Client: The target is a GIY-YIG domain-containing protein from Flavobacteriaceae, possibly just one domain of it: MITTIDKEITKQLDLIKAFTNELHFEQICQFDLNENLENIPWNILMHPGLYLIEVRNKQNFTFFEEWVNDFKFRWENENYFKKFTPNFKLKRIKAHNKLEEWIPLYIGKSKNIKSRLHGHIYKELNKTTFAMKLLARENMKQETFRISVINLELTNYDAIIPVIENQLRNRINPLIGKQ

The starting minibinder is: EDTEEIIEEIEDTIENIVDLLEEIRKVISNGSSSSEAEREIRSLIKEIEIDIELVSLLIEELEEEIEEESN

Computed backbone of the complex, before any changes:
């Protein structure tokens, strides 16, 4: 009996992973921290699902390693390097060998994507919440960011969404945040 | 709302602790005893310690938020 149940759960997990291979983030908006925060359409972000935050490569670097060393230096500057902010993961840096126009920074999940994204942008550096805290980073004010989402309204959210998030993180390799 | 947001953050942090433990397990199972492997494990343990501290602080914040809502 229990072995049969285990096999059925394994089959459903395999189906979730296969479904995730076909999932793609849909772009919602681009914004600059200085001027274009009103571009963020908060009213359509009040849903459960996953979100991806990317940064635009505006600088004339030839190789990914050059870009990431510059960006990482600015991100982890001692004024902004705080215990409860996401920092760079070496394993994710090593997974990139091409410099693209949009570079994935952070993937997350939430029952209310608006609430989580708002925290990533507006939370202050000294707040004990784990967030990127983009607006508090004066050396990032000229950077352009992109938000993309996947809308998933699931009865079994707590059981399914972590599997999906892990698969997406391993496919996309966002540079900062969770393992 | 604020209470649900805090609970969700605690859940996310605990998930990350579990993921960090799995990464440690992978480093060990690869059979490496190099100084690089030891340094990687120490770094992963440090991240776990930070996540544990975050969970503790978030629990305190949750207790405060619950008291405010009940008053």
């Amino acid at each position: 009996m229990i072995t049969t149940i285990d096999k059925e759960i394994t089959k459903q997990l395999d189906l979730i992973k296969a479904f995730t291979n076909e999932l793609h983030f849909e772009q919602i908006c681009q914004f600059d921290l200085n001027e274009n925060l009103e571009n963020i359409p908060w009213n359509i972000l009040m849903h459960p699902g996953l979100y991806l935050i990317e940064v635009r490569n505006k600088q004339n670097f030839t190789f990914f390693e050059e870009w990431v060393n510059d960006f990482k230096f600015r991100w982890e500057n001692e004024n902004y390097f705080k215990k409860f902010t996401p920092n760079f993961k070496l394993k994710r840096i090593k997974a990139h060998n091409k410099l693209e126009e949009w570079i994935p920074l952070y993937i997350g999940k939430s029952k209310n994507i608006k609430s989580r994204l708002h925290g990533h942008i507006y939370k202050e550096l000294n707040k004990t919440t784990f967030a990127m805290k983009l607006l508090a980073r004066e050396n990032m004010k000229q950077e352009t960011f992109r938000i993309s989402v996947i809308n998933l309204e699931l009865t079994n959210y707590d059981a399914i969404i972590p599997v999906i998030e892990n698969q997406l993180r391993n496919r996309i390799n966002p540079l900062i945040g969770k393992q | 709302e604020d209470t649900e947001e805090i609970i969700e953050e605690i859940e996310d942090t605990i998930e990350n602790i579990v993921d960090l433990l799995e990464e440690i397990r992978k480093v060990i199972s690869n059979g490496s005893s190099s100084s690089e492997a030891e340094r990687e494990i120490r770094s992963l343990i440090k991240e776990i310690e930070i996540d544990i501290e975050l969970v503790s602080l978030l629990i305190e914040e949750l207790e405060e938020e619950i008291e405010e809502e009940s008053n």

Where do they meet?

Consultant: The binder's first helix lays acidic side chains against a basic stretch of the target that includes Lys109, Arg116 and Lys178. Its second helix rests on the target's Phe84 and Phe130. Every structure and binding verdict here is a computed prediction, not a measurement. Each variant is compared with the template, meaning the best design so far.

Client: The binder's Asp51, in the second helix, has no steady target contact. Is Asp51 to His likely to gain or lose affinity?

Consultant: Likely to gain, so this becomes the template. His51 packs against the target's Phe130, and the binder's Glu9 gains a hydrogen bond to target Thr129. A ring probably suits this aromatic surface better than a short carboxylate.

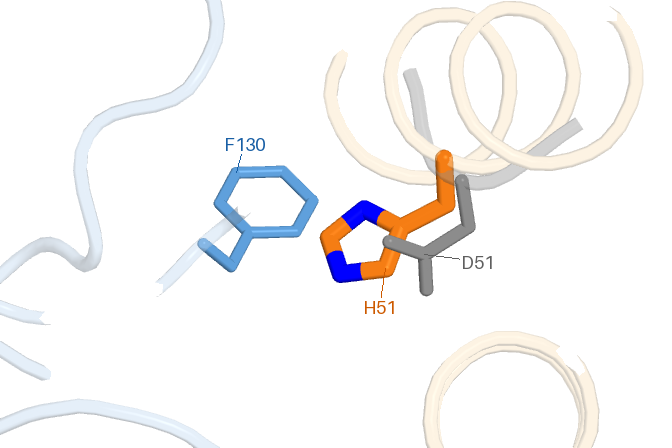
Asp51 to His beside the target's Phe130, with the old side chain gray, the new one orange and target residues blue. Dashes in these pictures mark polar contacts in a single prediction; only those that persist from model to model count as bonds in the text.

Client: In the first helix, Asn16 lies against the target's Lys178 and hydrogen-bonds to the backbone of Gln179. What is the expected outcome of Asn16 to Asp?

Consultant: Probably diminished binding. Asp16 forms a salt bridge with Lys178 but gives up the backbone bond, and the binder's Glu4, Asp12 and Asp19 each lose a salt bridge. Another acid may simply compete for an already paired lysine.

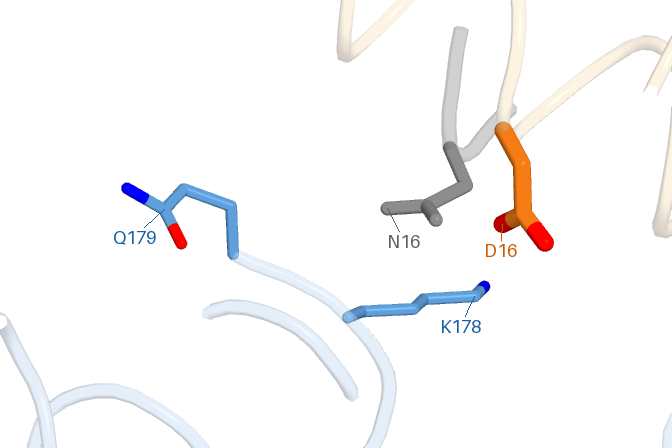
Asn16 to Asp, with the target's Lys178 and Gln179.

Client: Ile50, in the second helix, leans on the target's Lys83 and Phe84. How does Ile50 to Asn look for binding?

Consultant: Unremarkable, with predicted binding about unchanged. Asn50 keeps Lys83 and lets go of Phe84, suggesting that this hydrophobic contact is dispensable.

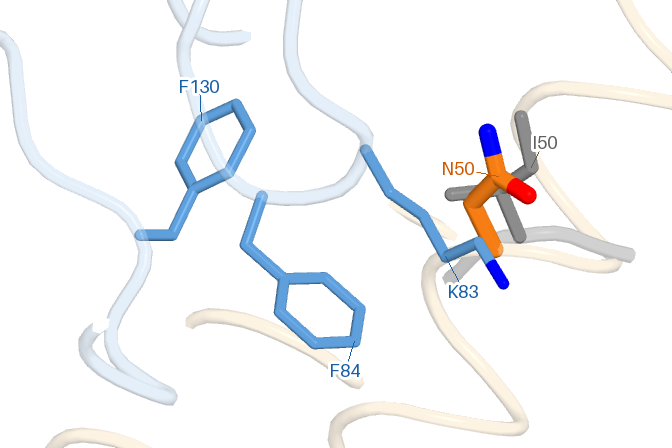
Ile50 to Asn near the target's Lys83, Phe84 and Phe130.

Client: The binder's Asp12 forms salt bridges with the target's Lys109 and Lys178. Assess Asp12 to Tyr.

Consultant: Likely to lose a great deal of affinity. No reliable bound arrangement emerges, so there are no new contacts to read. A bulky ring may not fit among these basic side chains.

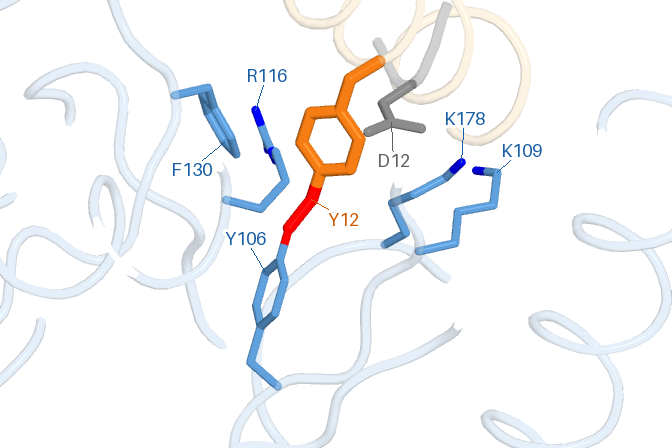
Asp12 to Tyr among the target's Tyr106, Lys109, Arg116, Phe130 and Lys178.

Client: Leu20, in the first helix, touches the target's Gln179. What should I expect from Leu20 to His?

Consultant: Probably unchanged binding. His20 still touches Gln179 and adds a hydrogen bond to the target's Lys89. An exposed bond like this may gain little over bonding to water.

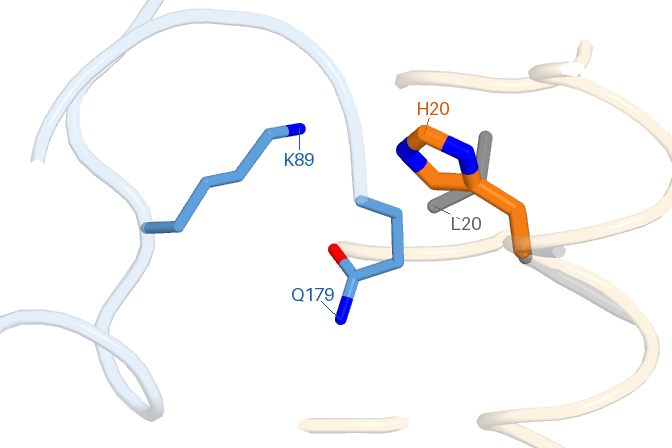
Leu20 to His, with the target's Lys89 and Gln179.

Client: The binder's Glu15 pairs with the target's Lys109 and Lys178, but also sits near its like-charged Glu165. How does Glu15 to Val look?

Consultant: Very poor; predicted binding deteriorates sharply. Val15 makes no lasting contact, and the binder's Asp12 also loses Lys109. The two salt bridges apparently outweigh any repulsion, and valine's low helix propensity could add to the cost.

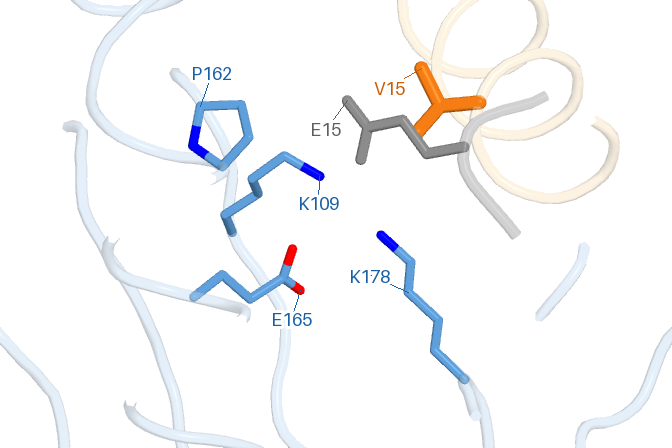
Glu15 to Val near the target's Lys109, Pro162, Glu165 and Lys178.

Client: Back to Asn16, with its hold on the target's Lys178 and the Gln179 backbone. Does Asn16 to Tyr gain or lose affinity?

Consultant: Likely neither; affinity probably holds. Tyr16 preserves both contacts. The same three salt bridges disappear as with Asp16, so their loss alone cannot explain that earlier decline. Staying neutral or keeping the backbone bond may matter more.

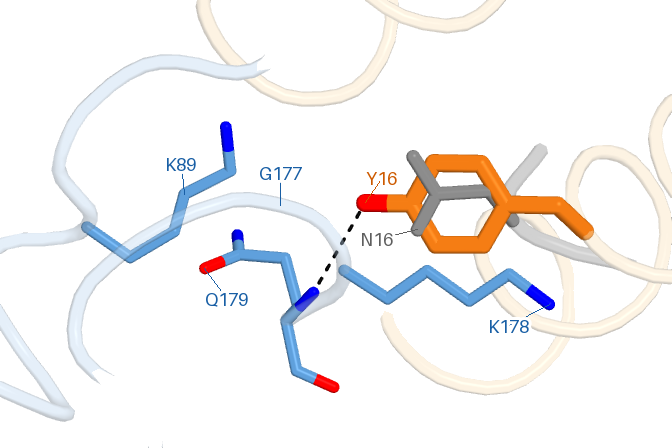
Asn16 to Tyr, with the target's Lys89, Gly177, Lys178 and Gln179.

Client: Leu54, in the second helix, nestles against the target's Phe84, Thr128 and Phe130. What is the expected outcome of Leu54 to Ile?

Consultant: Probably much diminished binding. Ile54 reaches both phenylalanines but not Thr128, while the binder's Ile50 and Glu53 come off Phe84. Isoleucine branches right beside the backbone, which may keep the helix from seating properly.

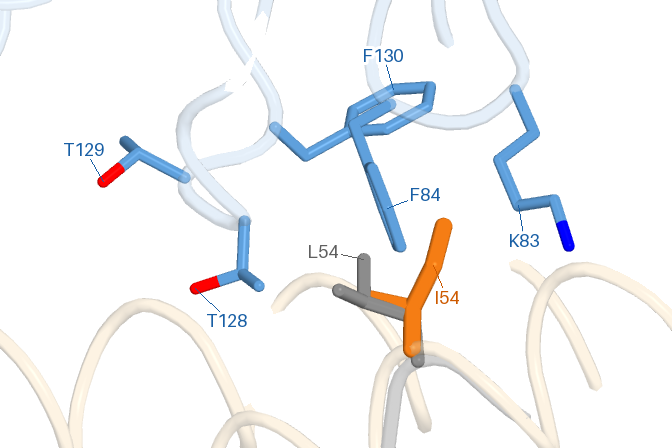
Leu54 to Ile against the target's Phe84, Thr128 and Phe130.

Client: Asp19, in the first helix, makes a salt bridge with the target's Arg169. How does Asp19 to Leu look?

Consultant: Very poor; predicted binding falls steeply, and the model finds no convincing placement for the binder. A larger, greasy side chain may be unwelcome in these polar surroundings.

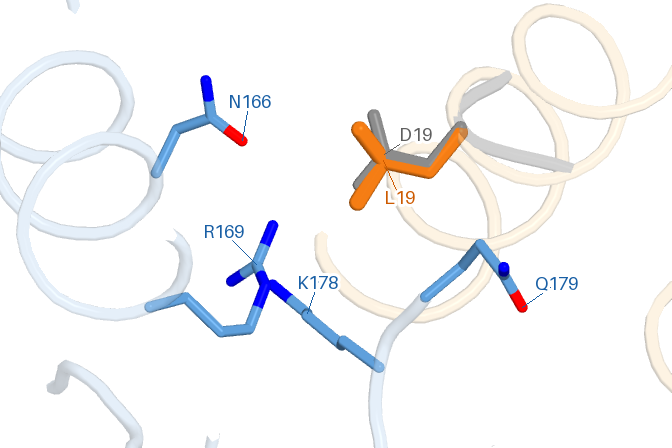
Asp19 to Leu, overlaid on the template's pose, near the target's Asn166, Arg169, Lys178 and Gln179.

Client: The binder's Glu8 hydrogen-bonds to the target's Ser110 and Lys111 backbone, and forms a salt bridge with Arg116. Assess Glu8 to Ser.

Consultant: Likely to lose affinity heavily. Ser8 manages only a hydrogen bond to Arg116, and the binder's Asp12 and Asn16 lose bonds too. Glutamate's reach and charge seem necessary to engage all three partners.

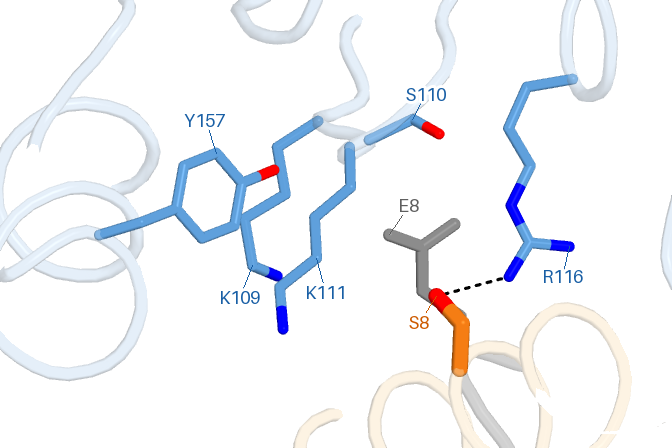
Glu8 to Ser, with the target's Lys109, Ser110, Lys111 and Arg116.

Client: Leu54 again, resting on the target's Phe84, Thr128 and Phe130. What should I expect from Leu54 to Ala?

Consultant: Probably improved binding, so this is the new template, with His51 retained. Ala54 still touches both phenylalanines. The binder's Glu9 gains a salt bridge to target Arg116 and Glu47 a hydrogen bond to target Asn87, though a few other contacts go. Ile54 also lost Thr128 and gained that bridge, so shape is the likelier explanation: a small, helix-favoring residue may settle more comfortably.

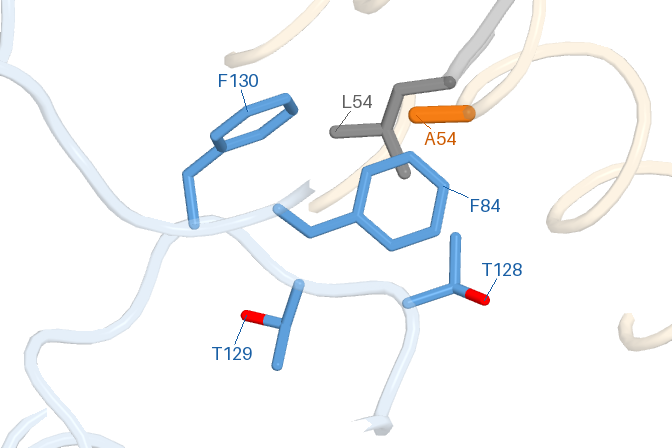
Leu54 to Ala against the target's Phe84, Thr128, Thr129 and Phe130.

Client: Ser32 sits in a binder loop, with no lasting target contact. How does Ser32 to Gly look?

Consultant: Unremarkable; predicted binding stays about level. Gly32 is also clear of the target, which probably explains the indifference.

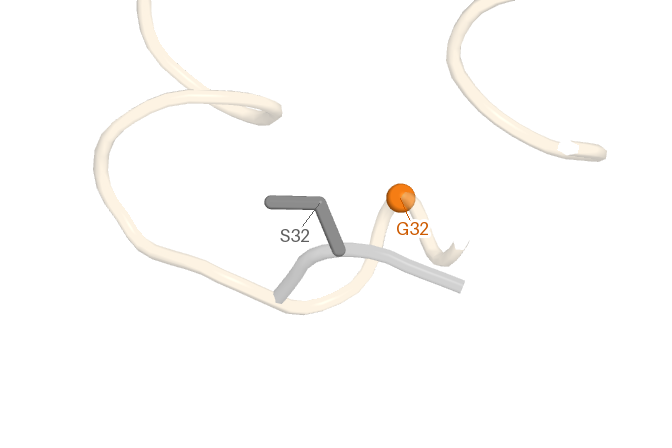
Ser32 to Gly, with no target residue close enough to draw.

Client: The binder's Asp12 now has salt bridges to the target's Lys109, Arg116 and Lys178. Does Asp12 to Ser gain or lose affinity?

Consultant: Likely neither; affinity probably holds, although Ser12 only grazes Arg116. Neighboring binder acids engage the same partners and may cover for it. That points to bulk, more than lost charge, as the trouble with Tyr12.

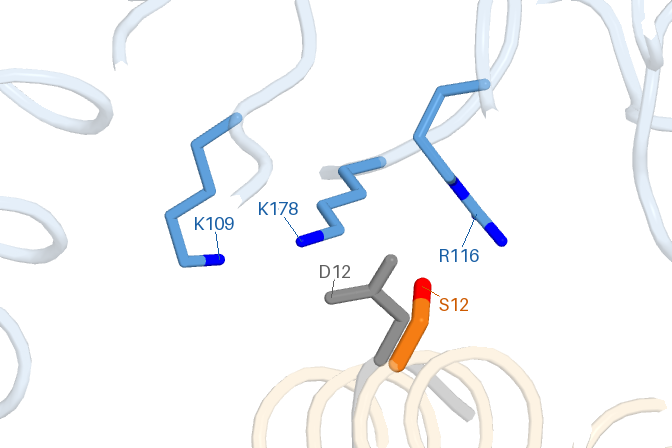
Asp12 to Ser, with the target's Lys109, Arg116 and Lys178.

Client: The binder's Ala54 tucks against the target's Phe84 and Phe130. What is the expected outcome of Ala54 to His?

Consultant: Probably far weaker binding, with no trustworthy complex predicted. This spot accommodates leucine and prefers alanine, so a rigid, polar ring is presumably the wrong shape or chemistry.

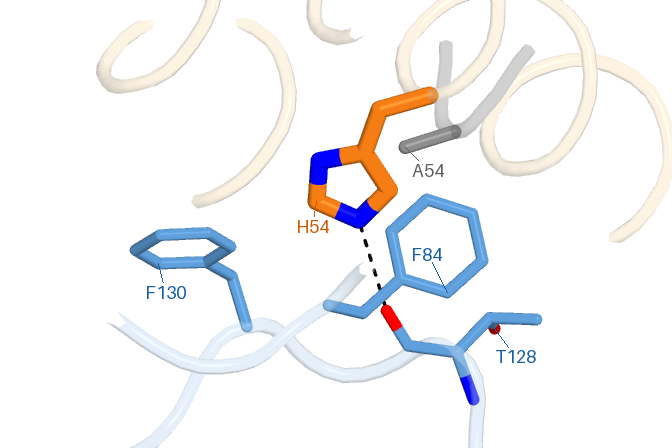
Ala54 to His near the target's Phe84, Thr128 and Phe130.

Client: In the current template, Asp19 rests against the target's Gln179. How does Asp19 to Ser look?

Consultant: Unremarkable, with predicted binding much the same. Ser19 merely brushes Gln179. Small polar residues seem acceptable here, so Leu19 may have suffered from size or greasiness, though it was made on an earlier template.

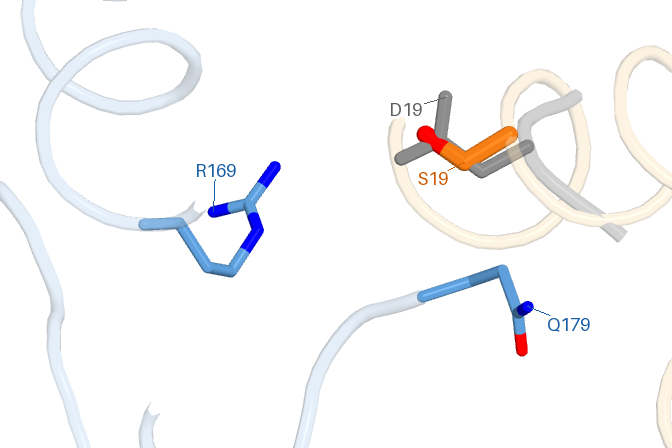
Asp19 to Ser, with the target's Arg169 and Gln179.

Client: Which design comes out best overall?

Consultant: The one carrying Asp51 to His and Leu54 to Ala. It has a confidently modelled interface and is predicted to bind far better than the start. Its sequence is: EDTEEIIEEIEDTIENIVDLLEEIRKVISNGSSSSEAEREIRSLIKEIEIHIEAVSLLIEELEEEIEEESN

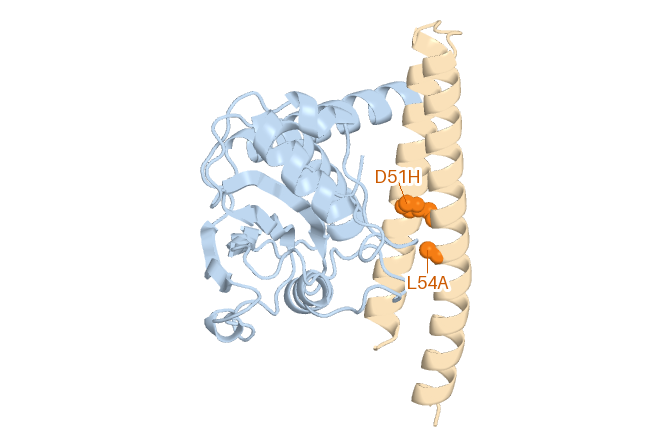
The whole final complex, with the target pale blue, the binder pale orange and the substituted side chains as orange spheres.

Client: So what does this target want from a binder?

Consultant: On the binder's first helix, the predictions favor long acidic side chains at 8 and 15. Glu8 ties together the target's Ser110, Lys111 and Arg116, while Glu15 pairs with Lys109 and Lys178. Positions 12 and 19 accept either aspartate or serine, and 16 does better with neutral asparagine or tyrosine than with another acid.

On the second helix, they favor a close fit to the target's Phe84 and Phe130, with histidine at 51 and a small alanine at 54. Binder positions 20, 32 and 50 tolerate the substitutions tried.

They argue against shortening and neutralizing Glu8 or Glu15, putting a bulky ring at 12 or a greasy side chain at 19, and placing isoleucine or histidine at 54.